# Reading a minibinder interface on a Bacteroidales antitoxin

The surface this binder covers is built mostly from helices. One stretch is rich in leucine and valine and edged by glutamates, while a neighbouring helix presents an alanine, more leucines and a pair of histidines. It belongs to a ribbon-helix-helix domain protein from Bacteroidales, the antitoxin component of a toxin-antitoxin system. Every structure and verdict here comes from computation, not from measurement.

Target sequence: MAISLDASEETPNTVDEVLNLLEEKSEIPLSAAEREELTVALRLLNHHFAPDRETYIHRIKDNPLATAVKLHDLTHNMDLSRLSNPTEKDYERVARYKKEYDYLNKI

Starting minibinder, 93 residues: LAELERERRAVAALGPAGRRRDRRARVRDLEAYLRQHLESVGARIPSPRRVRLLFDIAYIQYSAKLAAPFSPADAAILERDLEPVHRRVARRI

The predicted pose of the binder on its target:
Amino acid sequence: MAISLDASEETPNTVDEVLNLLEEKSEIPLSAAEREELTVALRLLNHHFAPDRETYIHRIKDNPLATAVKLHDLTHNMDLSRLSNPTEKDYERVARYKKEYDYLNKI
Amino acid sequence: LAELERERRAVAALGPAGRRRDRRARVRDLEAYLRQHLESVGARIPSPRRVRLLFDIAYIQYSAKLAAPFSPADAAILERDLEPVHRRVARRI
């Protein structure tokens, strides 16, 4: 049931649409610098902009905002207790996520 | 998106009571996800403003994936339940 932001398919909103909605929700408007910082992070978190999974994760590590979000996303998706009957492929996927988590979590 | 479309059809097939139960379950899932997001991201990002902005983005993106939109009452419950967590995280930073 629960879906990670990057573990399934694309989000239905573009980065600009998300940030426009964010400004509508926020009482304090985004500065140009804030919007740029969030744009960069959100683009990194979209796996479709990277040629493969390894590159996707490695690019994220260079961005503190993207790293923080991705570490939470990986933690959420490693939780096998949310699956009623985990398969061998589920355990393999979690092992990959753990390696990615450990990579991102290193200083 | 294909998964979201299949889910939307399954929700549409439910009766009114089934749709209410499904919606409540989705709100609980979102609350749990957002609580973990706030605590995890707040532990790593030393800016309450940035933590709040990232939280709001996660809310927006997750809400867009729901088979049925949140009611204003659902949104109010989420905001109420998560506000103490927001305050706690902001104090720690």

The binder's second helix lies against target A68, L71, H72 and H76. Its third helix covers target V18, L22, L38 and L42 and offers arginines to target E34 and E37. Each trial makes several substitutions in the parent sequence, meaning the best design so far. Residues belong to the binder unless marked as the target's.

## 1. What do L1->S, S40->I and Q61->F do to the starting design?

L1 grazes target E9 and E10, S40 on helix 2 just reaches target H72, and Q61 on helix 3 rests on target V18.

The variant is a better predicted binder and becomes the parent sequence. S1 hydrogen-bonds to target E9, I40 fits against target L71, H72 and T75, and F61 meets target I3, S4 and L5. Burying more nonpolar surface probably helps, though no single substitution can take the credit.

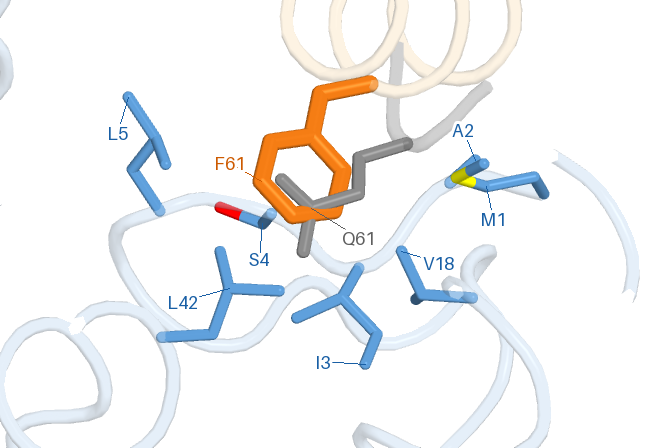
Q61->F near target I3, S4, L5 and V18, with the old side chain gray, the new one orange and target residues blue. Here and below, any dashes link polar atoms that lie close in one sampled model; a bond that most other predictions lack is treated as absent in the text.

## 2. How does the design respond to L4->A, R8->Y and H37->F?

On helix 1, L4 brushes target E10 and R8 forms a salt bridge with it. H37, on helix 2, leans on target H72 and hydrogen-bonds to it.

Predicted binding is about the same, so the parent sequence stays. A4 and Y8 make no lasting contact, while F37 lies against target V69 and H72. Either the lost polar contacts matter little or the new packing offsets them.

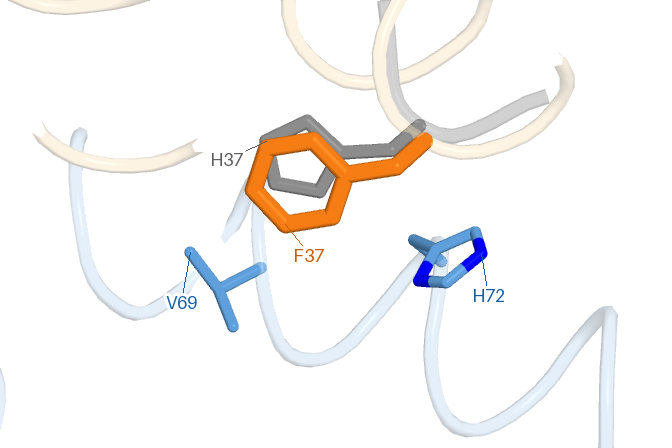
H37->F beside target V69 and H72.

## 3. What comes of L4->R, R50->N and L53->M?

L4 sits at the fringe near target E10. On helix 3, R50 pairs with target E37, and L53 nestles among target L22, L30 and L38.

This is a comparable predicted binder, and it is not kept. R4 finds no steady partner, N50 only skims target E37 and L65, and M53 touches target L22, E34 and L38. Flexible, nonpolar methionine plausibly stands in for leucine, and the salt bridge appears dispensable.

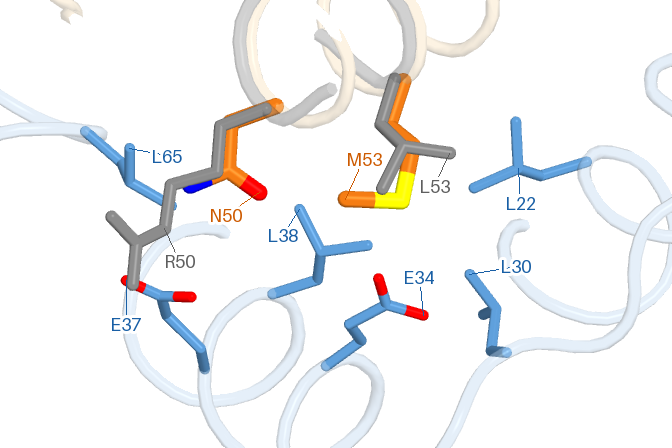
L53->M and R50->N with target L22, E34, E37, L38 and L65.

## 4. Do A2->E, R50->I and A64->E change the picture?

A2 has no regular contact, R50 makes its salt bridge to target E37, and A64 on helix 3 touches target A2.

The predicted binder is neither better nor poorer, leaving the parent sequence in place. E2 stays unengaged, E64 grazes target L21, and I50 settles on target L65. Position 50 borders both acidic and nonpolar surface, which may explain why it accepts different chemistries.

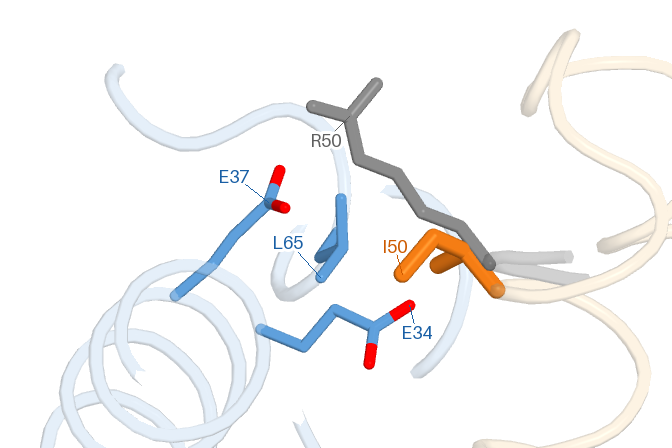
R50->I among target E34, E37 and L65.

## 5. What happens with D29->P, I40->V and V41->T?

All lie on helix 2. D29 has no steady partner in this parent sequence, I40 covers target L71, H72 and T75, and V41 sits on target A68.

The result is a far poorer predicted binder and is set aside. It cannot be placed reliably on the target, so its contacts are unknown. Proline may disrupt the helix, valine offers less surface than isoleucine, and threonine brings a hydroxyl to a nonpolar contact. Any of these could contribute.

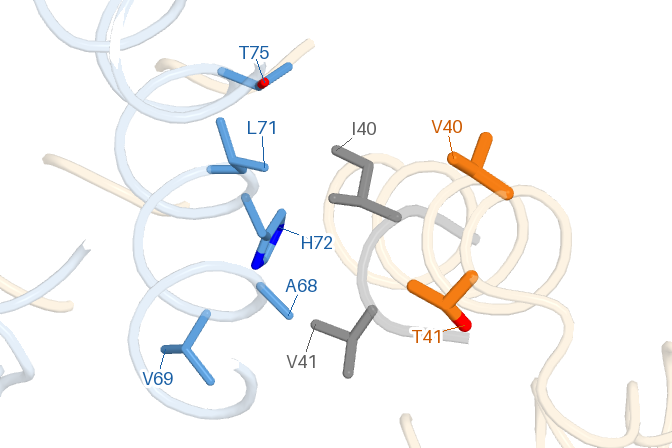
I40->V and V41->T laid onto the parent's pose, near target A68, L71, H72 and T75.

## 6. Where do Q36->T, I45->V and P69->G lead?

Q36 on helix 2 touches and hydrogen-bonds to target H72. I45, in the following loop, contacts target L65 and A68, while P69 occupies a later loop with no steady contact.

Together they give a better predicted binder, which is the new parent sequence. T36 still touches target H72 but lacks the hydrogen bond, V45 keeps only target L65, and G69 remains unengaged. These contacts do not explain the gain.

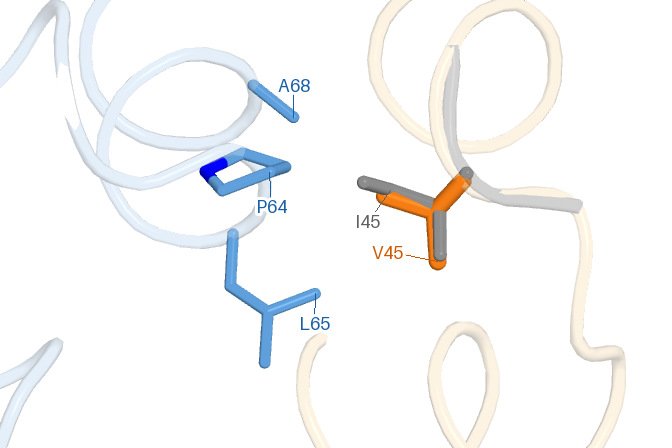
I45->V next to target P64, L65 and A68.

## 7. How do R49->S, I57->A and F61->L fare?

All belong to helix 3. R49 lies on target I28, hydrogen-bonds to the backbone of target P29 and pairs with target E34. I57 sits among target V18, L22, L38 and L42, and F61 now touches target L5 and V18.

This variant is a poorer predicted binder and is dropped. S49 loses hold of the target, A57 hardly reaches it, and L61 contacts target L5, A7 and V18. Losing the arginine's polar network and underfilling the hydrophobic patch are both plausible causes.

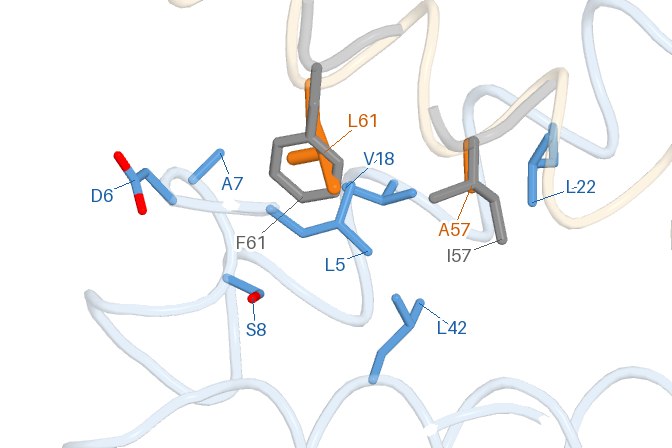
F61->L and I57->A with target L5, A7, V18, L22 and L42.

## 8. What is the effect of L4->S, D29->N and F61->W?

In the current parent sequence, L4 has no steady contact and D29 forms a salt bridge with target R82. F61 rests on target L5 and V18.

The prediction hardly moves, and the parent sequence is retained. Neither S4 nor N29 engages the target, and W61 lies against target T11 instead. Apparently neither that salt bridge nor the ring's exact placement is essential.

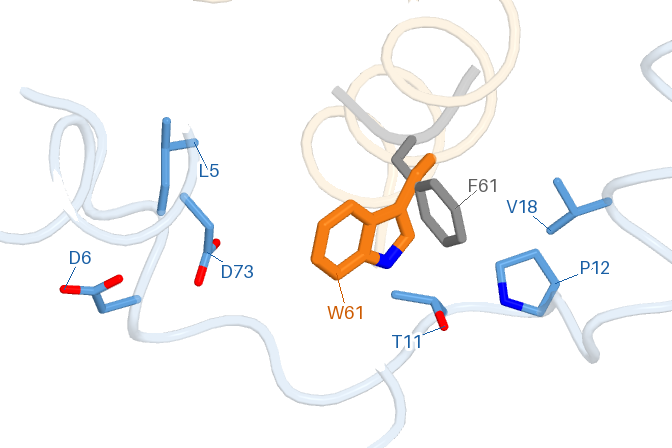
F61->W near target L5, T11, P12 and V18.

## 9. What follows from H37->Q, V45->I and L53->R?

H37 touches target H72, V45 touches target L65, and L53 lies among target L22, L30 and L38.

An equivalent predicted binder results, and nothing is carried forward. Q37 stays on target H72, and I45 spreads over target P64, L65 and A68. R53 touches target L30 and pairs with target E34, while R49 lets go of target I28 and P29. The nearby glutamate may be what makes arginine acceptable here.

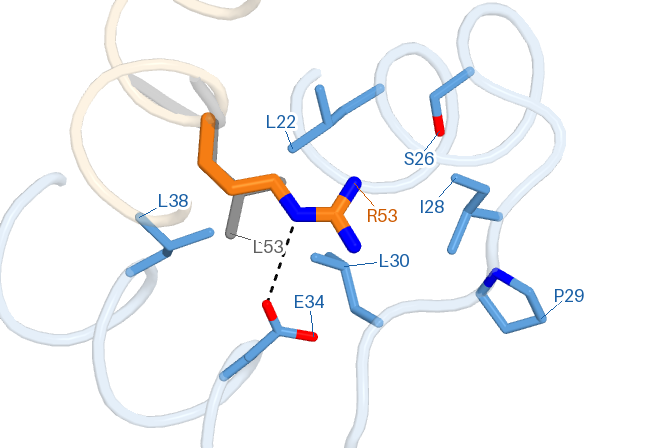
L53->R with target L22, L30, E34 and L38.

## 10. Does anything shift with D29->E, H37->F and I57->V?

D29 pairs with target R82, H37 leans on target H72, and I57 contacts target V18, L22, L38 and L42.

Predicted binding holds level, so the parent sequence stands. E29 preserves the salt bridge, and F37 lies on target H72 with a backbone hydrogen bond. V57 retains target V18 and L42. Each substitution keeps something of the original, whether charge, ring or branched hydrocarbon, which probably softens the change.

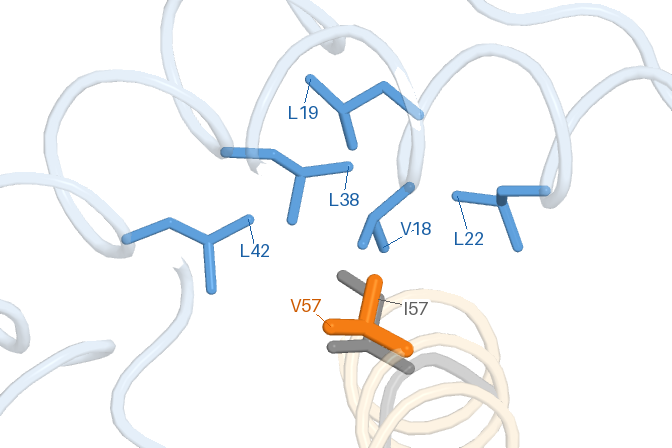
I57->V among target V18, L22, L38 and L42.

## 11. How do I40->T, I57->L and F61->L play out?

I40 covers target L71, H72 and T75. On helix 3, I57 fills the patch around target V18, L22, L38 and L42, and F61 meets target L5 and V18.

The combination makes a far poorer predicted binder and is discarded. T40 loses target L71, L57 keeps only target L22, and L61 touches target L5, A7 and V18. L53 also slips off target L38. Thinning the nonpolar packing on both helices at once may account for the large drop.

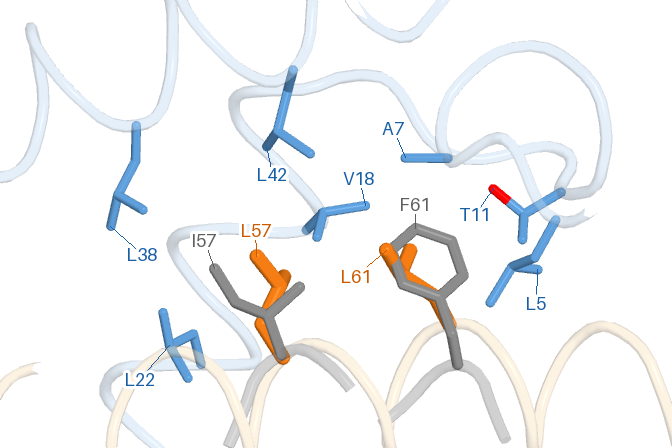
F61->L and I57->L beside target L5, A7, V18, L22, L38 and L42.

## 12. What do Y33->H, L53->K and Y62->S bring?

Y33 on helix 2 lies against target H72 and H76, and L53 against target L22, L30 and L38. Y62 on helix 3 touches target H76 and hydrogen-bonds to target R82.

They yield a poorer predicted binder, so the parent sequence continues. H33 keeps the tyrosine's contacts and K53 retains target L30 and L38, but S62 is disengaged and D29 loses its bridge to target R82. Since position 53 has accepted arginine, removing Y62 is a likelier cause than the added charge, though it is not isolated.

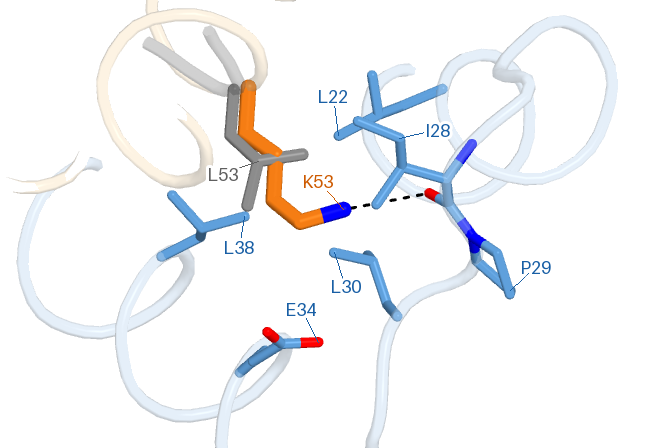
L53->K near target L22, L30, E34 and L38.

## 13. How does the interface take T36->S, I57->L and E79->R?

T36 touches target H72, and I57 spans target V18, L22, L38 and L42. E79 on helix 4 has no regular partner.

As a predicted binder, the variant is on a par with the parent sequence and does not replace it. S36 hydrogen-bonds to target H72, R79 stays free, and L57 again holds only target L22, while Y59 and H86 reach target K25. This suggests that I57->L alone does not explain trial 11.

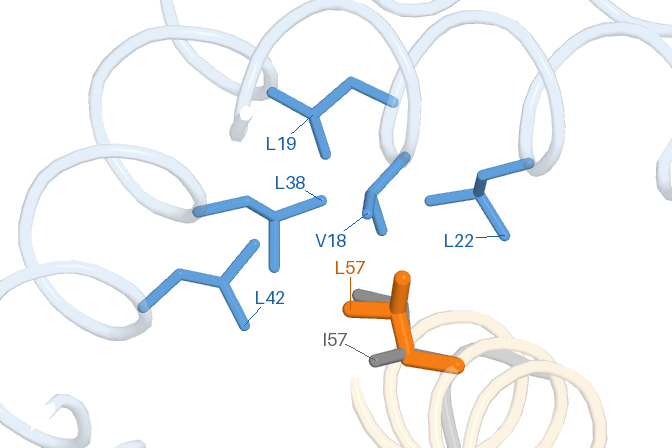
I57->L with target V18, L22, L38 and L42.

## 14. What results from L53->W, F61->K and K65->I?

Along helix 3, L53 contacts target L22, L30 and L38, F61 contacts target L5 and V18, and K65 rests on target I3.

There is no clear change in predicted binding, and the parent sequence remains. The pose shifts, with W53 keeping leucine's partners and adding target E34. K61 makes only glancing contacts, and I65 meets target A7 and T11. The shift may help accommodate the bulky tryptophan.

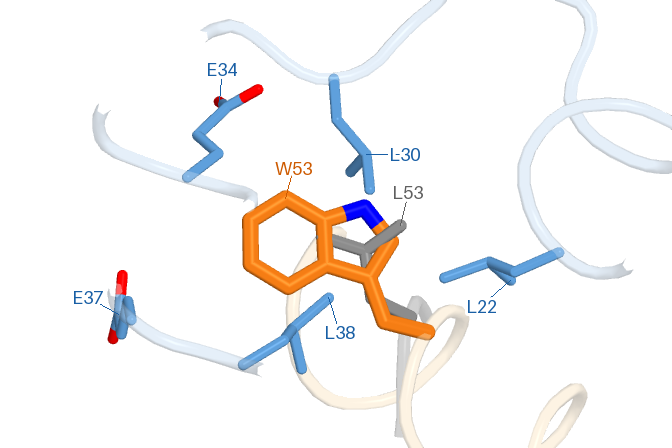
L53->W among target L22, L30, E34 and L38.

## 15. Where do H37->V, I40->Y and Y62->T leave the design?

H37 touches target H72, and I40 covers target L71, H72 and T75. Y62 engages target H76 and R82.

The design is a poorer predicted binder and is not adopted. V37 stays on target H72, but Y40 misses target L71. T62 touches target I3 in place of the tyrosine's partners, and D29 again parts from target R82. A less snug fit at 40 or the missing ring at 62 could be responsible.

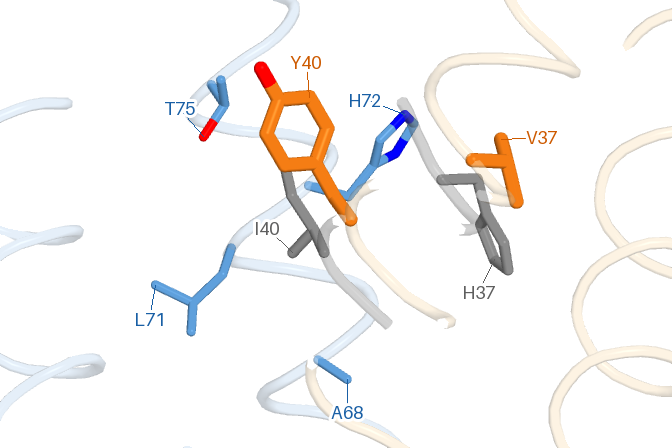
I40->Y and H37->V against target A68, L71, H72 and T75.

## 16. What about D29->E, H37->F and F61->G?

D29 pairs with target R82, H37 rests on target H72, and F61 lies over target L5 and V18.

This one is a similar predicted binder, and the parent sequence is unchanged. E29 and F37 keep those partners, while G61 has no side chain to offer and no steady contact. The phenylalanine therefore seems to contribute little, which hints that S40->I may matter more in trial 1.

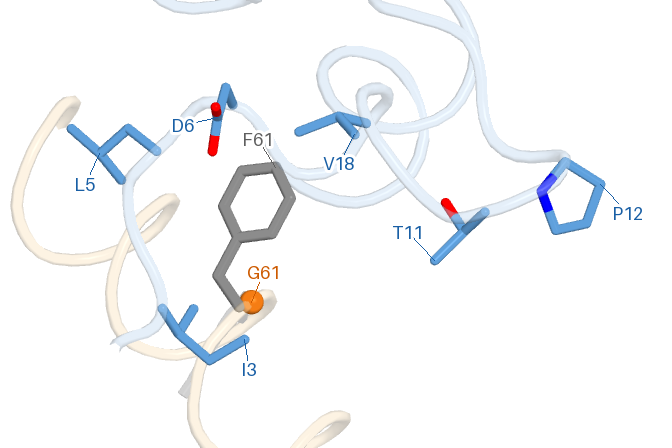
F61->G near target I3, L5, T11 and V18.

## 17. How do V41->G, R49->I and D56->F turn out?

V41 sits on target A68, R49 engages target I28, P29 and E34, and D56 on helix 3 touches target L22.

A far poorer predicted binder emerges, and it goes no further. No dependable bound arrangement is found, so any explanation is tentative. Glycine removes packing and tends to loosen helices, isoleucine cannot supply arginine's polar bonds, and phenylalanine might crowd the interface.

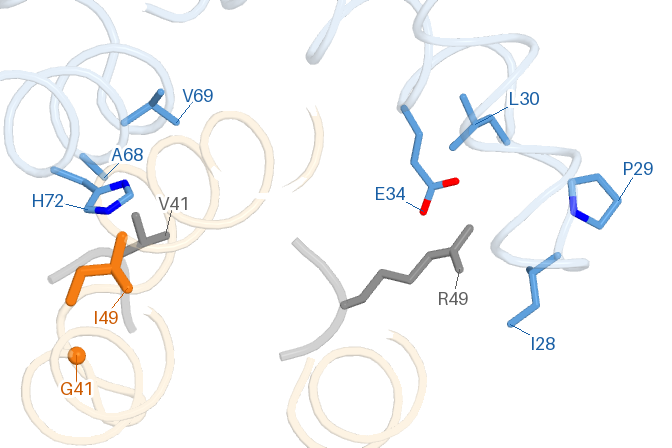
R49->I and V41->G laid onto the parent's pose, with target I28, P29, E34 and A68.

## 18. What do L4->N, R50->V and F61->Y change?

L4 has no steady contact, R50 forms salt bridges with target E34 and E37, and F61 touches target L5 and V18.

Predicted binding is much the same, so the parent sequence is kept. V50 rests on target L65, L54 moves from target L65 to L38, and Y61 meets target M1 and A2. Positions 50 and 61 again appear able to change partners at little cost.

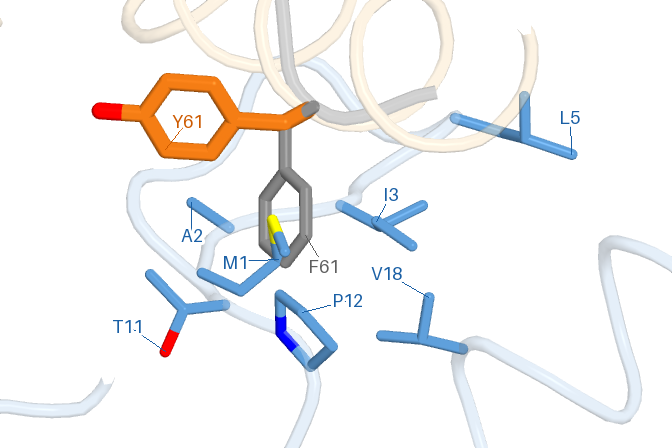
F61->Y with target M1, A2, L5 and V18.

## The resulting design

The best design overall is the variant from trial 6, a far better predicted binder than the start, with a confidently modelled interface. It carries L1->S, S40->I and Q61->F from trial 1, plus Q36->T, I45->V and P69->G.

Final sequence: SAELERERRAVAALGPAGRRRDRRARVRDLEAYLRTHLEIVGARVPSPRRVRLLFDIAYIFYSAKLAAGFSPADAAILERDLEPVHRRVARRI

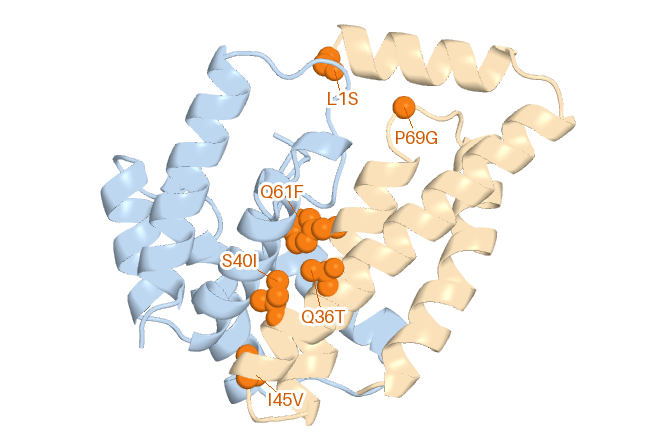
The final complex, with the target pale blue, the binder pale orange and side chains that differ from the start as orange spheres.

## What this target wants from a binder

Because the substitutions come in groups, preferences at single positions are inferences. On helix 2, the predictions favor branched nonpolar side chains: isoleucine at 40 against target L71, H72 and T75, and valine at 41 on target A68. Every variant that replaces either is a poorer predicted binder.

On helix 3, they favor arginine at 49, reaching target P29 and E34, and tyrosine at 62, reaching target H76 and R82. Position 57 suits a medium aliphatic side chain for the patch around target V18 and L42. Isoleucine covers it most fully, valine is tolerated, and leucine passes in only one of its combinations.

There is more freedom at 37, 50, 53 and 61, where quite different side chains can leave predicted binding level, although leucine at 61 appears only in poorer variants. The predictions argue against proline or glycine within helix 2, small polar residues at 40, 41, 49 or 62, alanine at 57, and weakening the nonpolar contacts of both helices together.